Interviewer: The target is canine interleukin-3: RPFSTDLPKQYFTMINEIMEMLNKSPSPSEEPLDSNEKETLLEDTLLRPNLDVFLNASSKFHKNGLLIWNNLKEFLPLLPTPTPRGEPISIMENNWGDFQRKLKKYLEALDNFLNFKNKP

The starting minibinder is: SELMRKIEALEAEYAELRQALVAQAEELIEEAGGDEEAIAEILRELREQLEEAKKMFKRRLRFIIEEYERQQ

Predicted complex (target, then binder):
Amino acid sequence: RPFSTDLPKQYFTMINEIMEMLNKSPSPSEEPLDSNEKETLLEDTLLRPNLDVFLNASSKFHKNGLLIWNNLKEFLPLLPTPTPRGEPISIMENNWGDFQRKLKKYLEALDNFLNFKNKP
Amino acid sequence: SELMRKIEALEAEYAELRQALVAQAEELIEEAGGDEEAIAEILRELREQLEEAKKMFKRRLRFIIEEYERQQ
Repeated sequence: RPFSTDLPKQYFTMINEIMEMLNKSPSPSEEPLDSNEKETLLEDTLLRPNLDVFLNASSKFHKNGLLIWNNLKEFLPLLPTPTPRGEPISIMENNWGDFQRKLKKYLEALDNFLNFKNKP
Repeated sequence: SELMRKIEALEAEYAELRQALVAQAEELIEEAGGDEEAIAEILRELREQLEEAKKMFKRRLRFIIEEYERQQ
């Protein structure tokens, strides 16, 4: 019996839309994330707290912030709320490049989580 | 109907997004203090944002309808 896997495709498409919006605002810096930042962004128990951080931060950037917010908010009901192991990610105030780098890494973790959850 | 409730919620969210984009542009225009070049750029960006919002709305509407059809 064939099973549909369209749900992961739909959320993958929404993640790609966010990536495209991030790339439309060029950032001259590609400063690497440190080990603690990477660990925080990849921690599954922080997926929901980190999403809340990105949702709040996106409202502060005029160019693509509302459009990014509009896609990101759709992932809220998909994420569990376990006891967090650690503190959520911090984003430097008024720093698009910092927001961009951290959100890109977060989206990798989000995509992996959703694919694992929906893998037959 | 559950389908109609989901569509109405999506339409309300879309209307709110459009209103927020316009309000953001109005704030930027006021801050521009009559700088016509800055105002023109703000309006150009608003037009692009509104077009993207419409595309996002249509795609999500399609997802809602497709999900409903799978459950039938």

Designer: All structures and binding effects here are computed predictions, not experimental results.

Interviewer: What does Arg60→Phe do to the binder?

Designer: Arg60 rests against target Met14 and Asn70, hydrogen-bonds to Asn71 and the Asn70 backbone, and forms a salt bridge with Glu74, though near the like-charged Lys73. The mutation is a predicted loss. The mutant has no reliable placement, perhaps because a phenyl ring cannot replace those polar links.

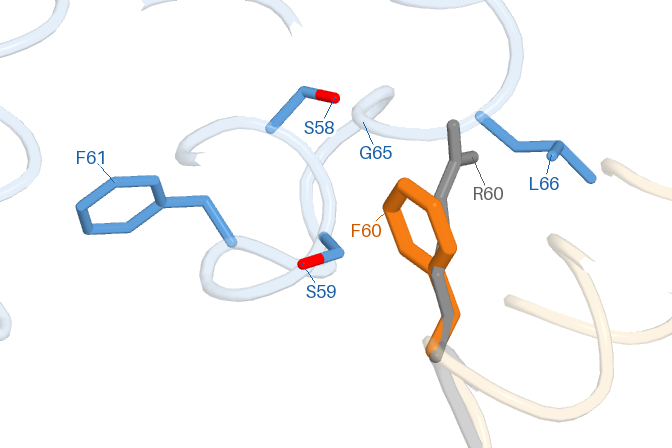
Arg60→Phe near target Phe61, Gly65 and Leu66, with the old binder overlaid on the new pose, the old side chain gray, the new orange and target residues blue. Here and below, any dashes link polar atoms that lie close in one sampled model; a bond that most other predictions lack is treated as absent in the text.

Interviewer: And Phe63→Ser?

Designer: Phe63 lies against target Gln10. With serine, predicted binding is weaker. The pose becomes uncertain, and the loss of a broad packing surface may be why.

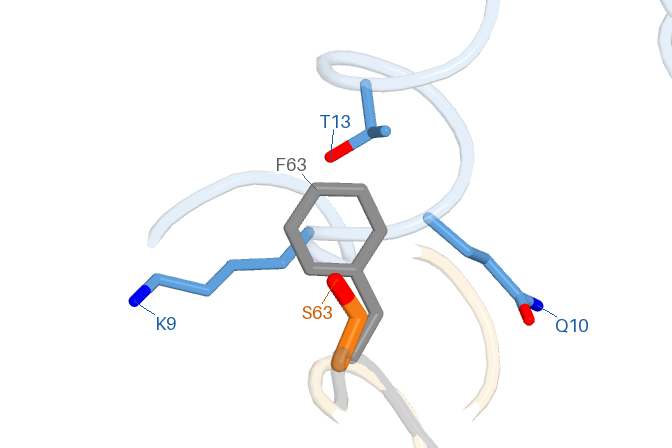
Phe63→Ser by target Lys9, Gln10 and Thr13, with the old binder overlaid on the new pose.

Interviewer: What about Arg60→Asn?

Designer: This removes the arginine spanning target Met14, Asn70, Asn71 and Glu74, and the mutant scores far below the start. No dependable pose emerges. Since both an aromatic and a short polar replacement lose, arginine's reach or charge probably matters.

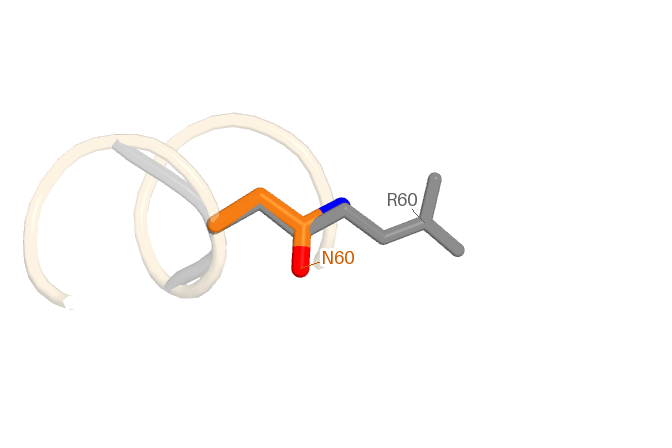
Arg60→Asn, with the old binder overlaid on the new pose and no target residue near enough to draw.

Interviewer: How does Gln49→Glu fare?

Designer: Gln49 hydrogen-bonds to the target backbone at His62 and Lys63. Glutamate brings a large predicted gain, making this the current lead. It bonds to the backbone of target Asn64 instead and touches Leu67. Asn64 sits just before a helix begins, where exposed backbone NH groups plausibly suit a negative side chain.

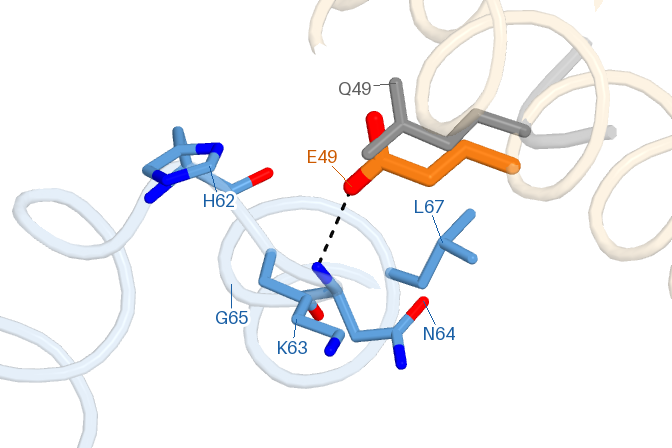
Gln49→Glu beside target His62, Lys63, Asn64 and Leu67.

Interviewer: What happens with Leu3→Phe + Glu13→Asn + Leu28→Arg + Glu37→Ala?

Designer: Binder Leu3 and Glu37 have no lasting target contacts, and Leu28 touches target His62. Binder Glu13 pairs with target Lys73 but lies near the negative Glu74. The set is computed to be favorable, and all four mutations carry forward. Asn13 hydrogen-bonds to target Asn70 and Lys73, Arg28 still touches target His62, and the other two stay off the interface. Relief of charge repulsion may help, though this mutant alone cannot assign credit.

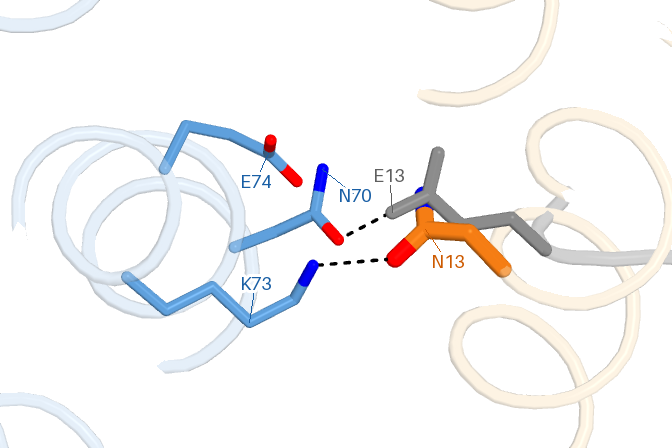
Glu13→Asn with target Asn70, Lys73 and Glu74.

Interviewer: And Glu67→Gln?

Designer: Binder Glu67 has no consistent partner on the target. The mutant scores about level with the current lead and is not kept. Glutamine grazes target Arg1, Ser4 and Asp6, and binder Arg70 gains a salt bridge to Asp6, without evident benefit.

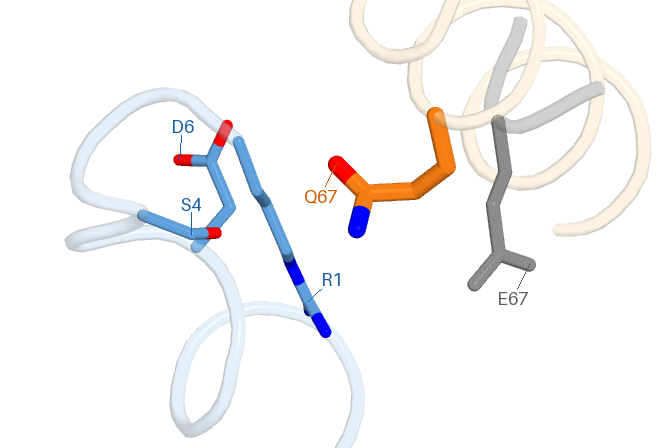
Glu67→Gln near target Arg1, Ser4 and Asp6.

Interviewer: What of Leu17→Val + Gln24→Lys + Glu49→Leu + Phe63→His?

Designer: Leu17 covers target Leu66, Leu67 and Asn70, while Gln24 meets target Leu66 and the Phe61 backbone. Glu49 engages target Asn64 and Leu67, and Phe63 lies on target Lys9 and Gln10. Predicted binding is weaker. Val17 retains only target Asn70, Lys24 makes little contact, and Leu49 packs but loses the backbone bond. These losses may outweigh His63's new hydrogen bond to target Thr13, but their effects cannot be separated.

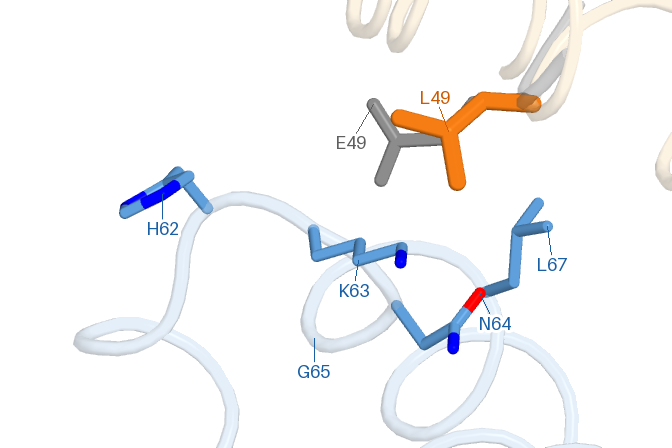
Glu49→Leu beside target Lys63, Asn64 and Leu67.

Interviewer: How about Glu52→Ile?

Designer: Glu52 leans on target Leu67. Predicted binding is essentially unchanged, so glutamate stays. Isoleucine makes the same contact, suggesting that charge is not essential here.

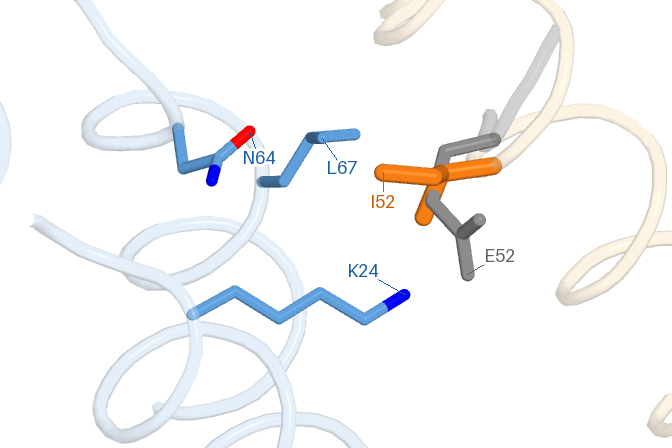
Glu52→Ile with target Lys24, Asn64 and Leu67.

Interviewer: And Asn13→His?

Designer: Asn13 hydrogen-bonds to target Asn70 and Lys73. There is no clear predicted gain or loss, and the current lead stands. Histidine bonds to target Arg1 and Asn70, while binder Leu17 loses target Leu66 and Leu67, so the changes may offset each other.

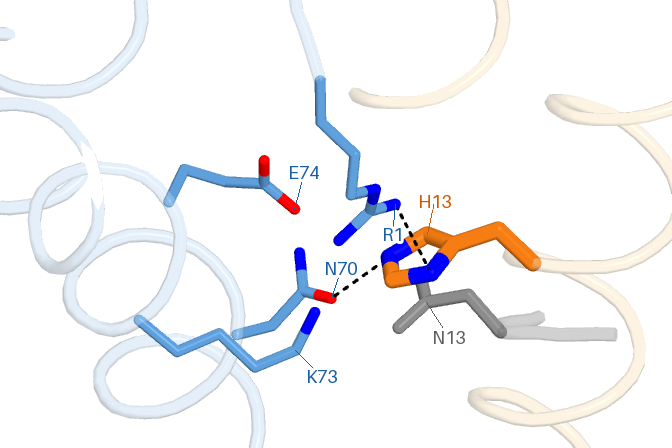
Asn13→His among target Arg1, Asn70, Lys73 and Glu74.

Interviewer: What does the reversal Asn13→Glu show?

Designer: It replaces the same neutral partner of target Asn70 and Lys73, and is computed to be unfavorable. The salt bridge to target Lys73 returns, but so does the closeness to Glu74. Repulsion probably outweighs the pairing, which suggests that Glu13→Asn contributes to the earlier combined gain.

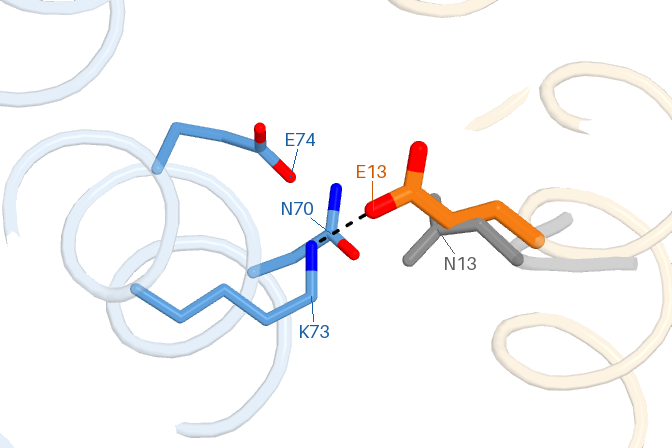
Asn13→Glu facing target Asn70, Lys73 and Glu74.

Interviewer: And the reversal Glu49→Gln?

Designer: Glu49 holds the target's Asn64 backbone and touches Leu67. This mutant scores below the current lead. Glutamine keeps the Leu67 contact but switches back to the target backbone at His62 and Lys63, supporting the idea that this loop prefers a carboxylate.

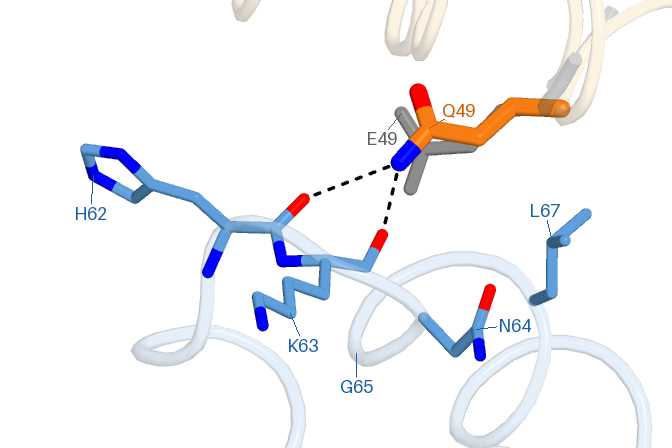
Glu49→Gln beside target His62, Lys63, Asn64 and Leu67.

Interviewer: What about Asn13→Gln?

Designer: Asn13's bonds to target Asn70 and Lys73 are again in play. Predicted binding is about the same, and asparagine stays. Glutamine only brushes target Lys73 and Glu74, so avoiding negative charge here seems to matter more than making particular hydrogen bonds.

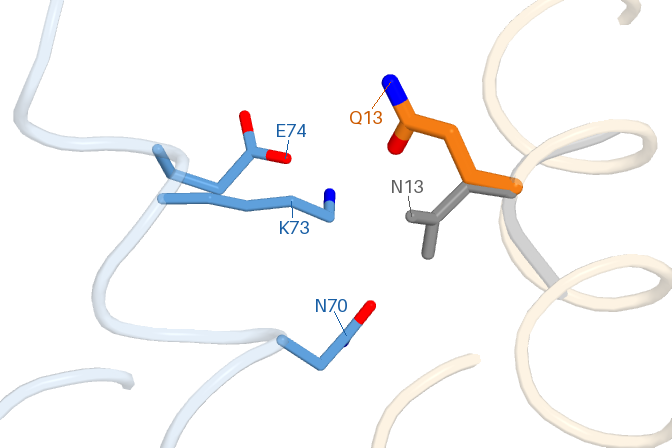
Asn13→Gln near target Asn70, Lys73 and Glu74.

Interviewer: How does Glu45→Asp fare?

Designer: Glu45 hardly contacts target Lys63. The mutation gives a slight predicted gain and joins the current lead. Aspartate sits against that lysine and forms a salt bridge, perhaps because the shorter side chain positions its charge better.

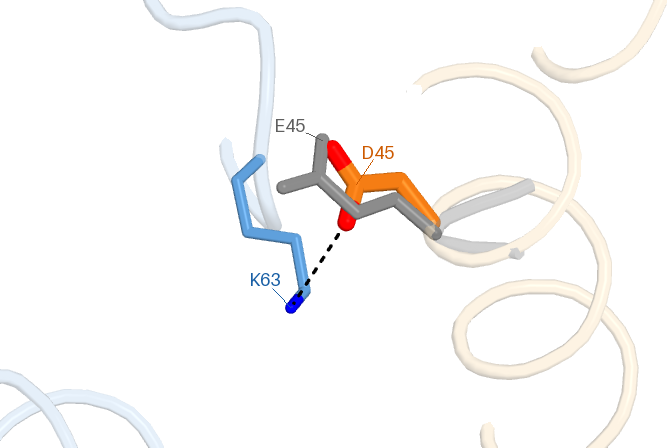
Glu45→Asp with target Lys63.

Interviewer: What happens with Leu17→Thr + Met56→Leu + Arg60→His + Phe63→Trp?

Designer: Leu17 contacts target Leu66, Leu67 and Asn70, and Met56 skims target Glu17, Leu67, Asn70 and Asn71. Arg60 now rests on target Met14, and Phe63 on target Lys9 and Gln10. The predicted loss is large. Thr17 makes only faint contact, while Leu56 and His60 settle on target Glu17. Trp63 spreads over target Phe3, Gln10, Thr13 and Met14. Losing Leu17 and Arg60 may be costly, but no mutation is isolated here.

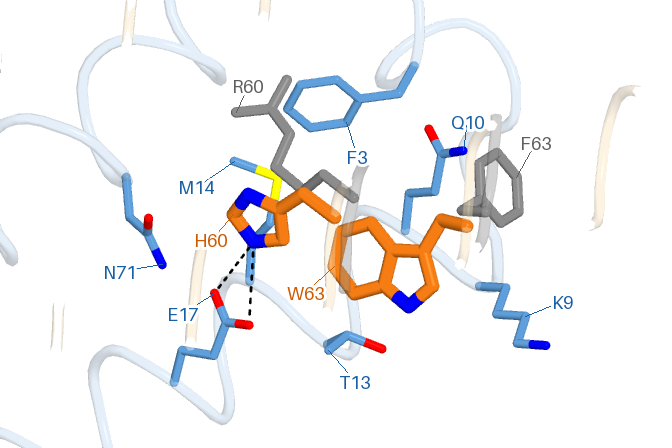
Phe63→Trp + Arg60→His with target Phe3, Gln10, Thr13, Met14 and Glu17.

Interviewer: And Asn13→Ala + Arg28→Tyr + Arg59→Glu + Arg60→Trp?

Designer: Asn13 bonds to target Asn70, and Arg28 to the target's His62 backbone. Arg59 forms a salt bridge with target Glu17, and Arg60 touches target Met14. Predicted binding is far weaker. With no trustworthy pose, contacts cannot explain it, though placing an acid near target Glu17 and removing Arg60 are plausible causes.

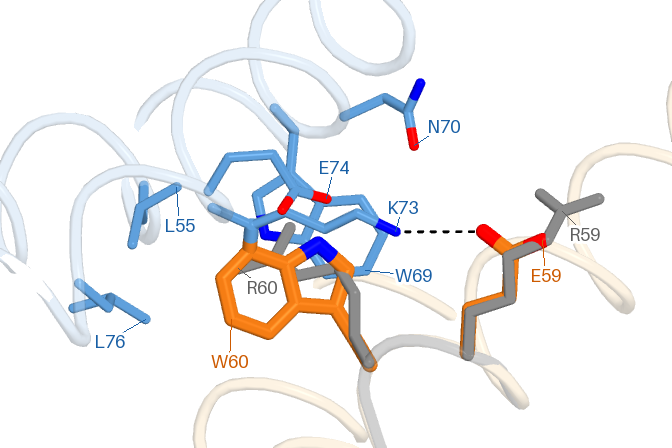
Arg60→Trp + Arg59→Glu near target Trp69, Asn70, Lys73 and Glu74, with the old binder overlaid on the new pose.

Interviewer: What of Lys6→Arg + Asn13→Glu + Arg28→Glu + Phe57→Tyr?

Designer: Binder Lys6 and Phe57 lack stable target contacts, while Asn13 and Arg28 bond to target Asn70 and His62, respectively. The combination scores below the current lead. Arg6 and Tyr57 remain unengaged, and Glu28 hydrogen-bonds to target His62. Glu13 again pairs with target Lys73 beside Glu74, and is a likely contributor, given its predicted loss on its own.

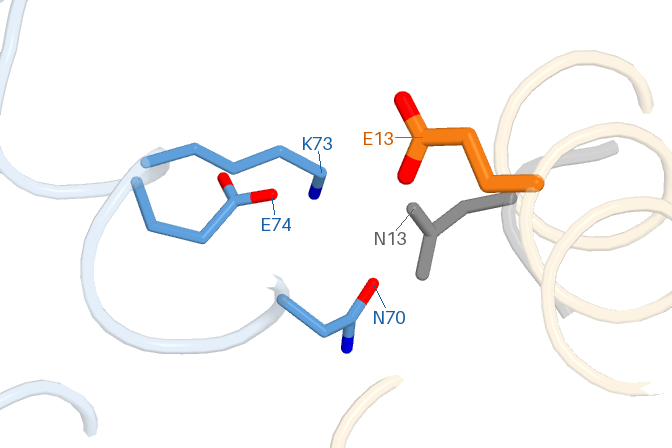
Asn13→Glu beside target Asn70, Lys73 and Glu74.

Interviewer: Which design comes out best overall?

Designer: The one carrying Leu3→Phe + Glu13→Asn + Leu28→Arg + Glu37→Ala + Glu45→Asp + Gln49→Glu. It scores far above the start and has a confidently modelled interface. Its sequence is: SEFMRKIEALEANYAELRQALVAQAEERIEEAGGDEAAIAEILRDLREELEEAKKMFKRRLRFIIEEYERQQ

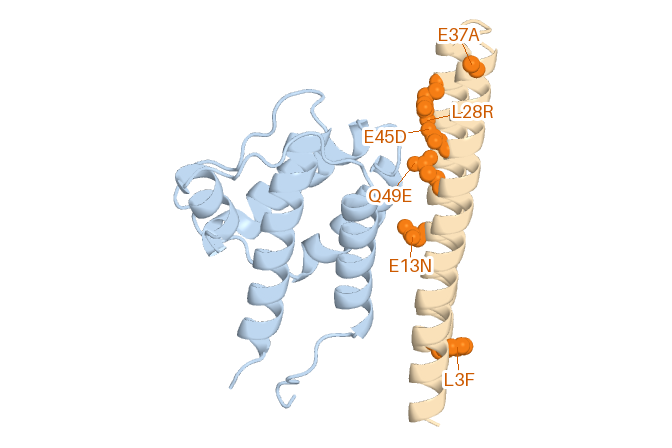
The whole final complex, with the target pale blue, the binder pale orange and side chains that differ from the start as orange spheres.

Interviewer: So what does this target want from a binder?

Designer: The predictions most clearly favor glutamate at binder position 49, facing the target's Asn64 backbone. Position 13, near target Glu74, suits an uncharged polar residue, with asparagine, glutamine and histidine about equal. Aspartate is slightly preferred at 45, where it joins binder Glu48 in pairing with target Lys63.

They also favor keeping Arg60 against target Met14, and Phe63 against target Lys9 and Gln10. The best design has Leu17 and Leu21 on target Leu66, Gln24 and Arg28 on target His62, and Arg59 paired with target Glu17, though none of these is tested alone.

The changes to avoid, on these predictions, are glutamate at 13, loss of the carboxylate at 49, serine at 63 and replacement of Arg60.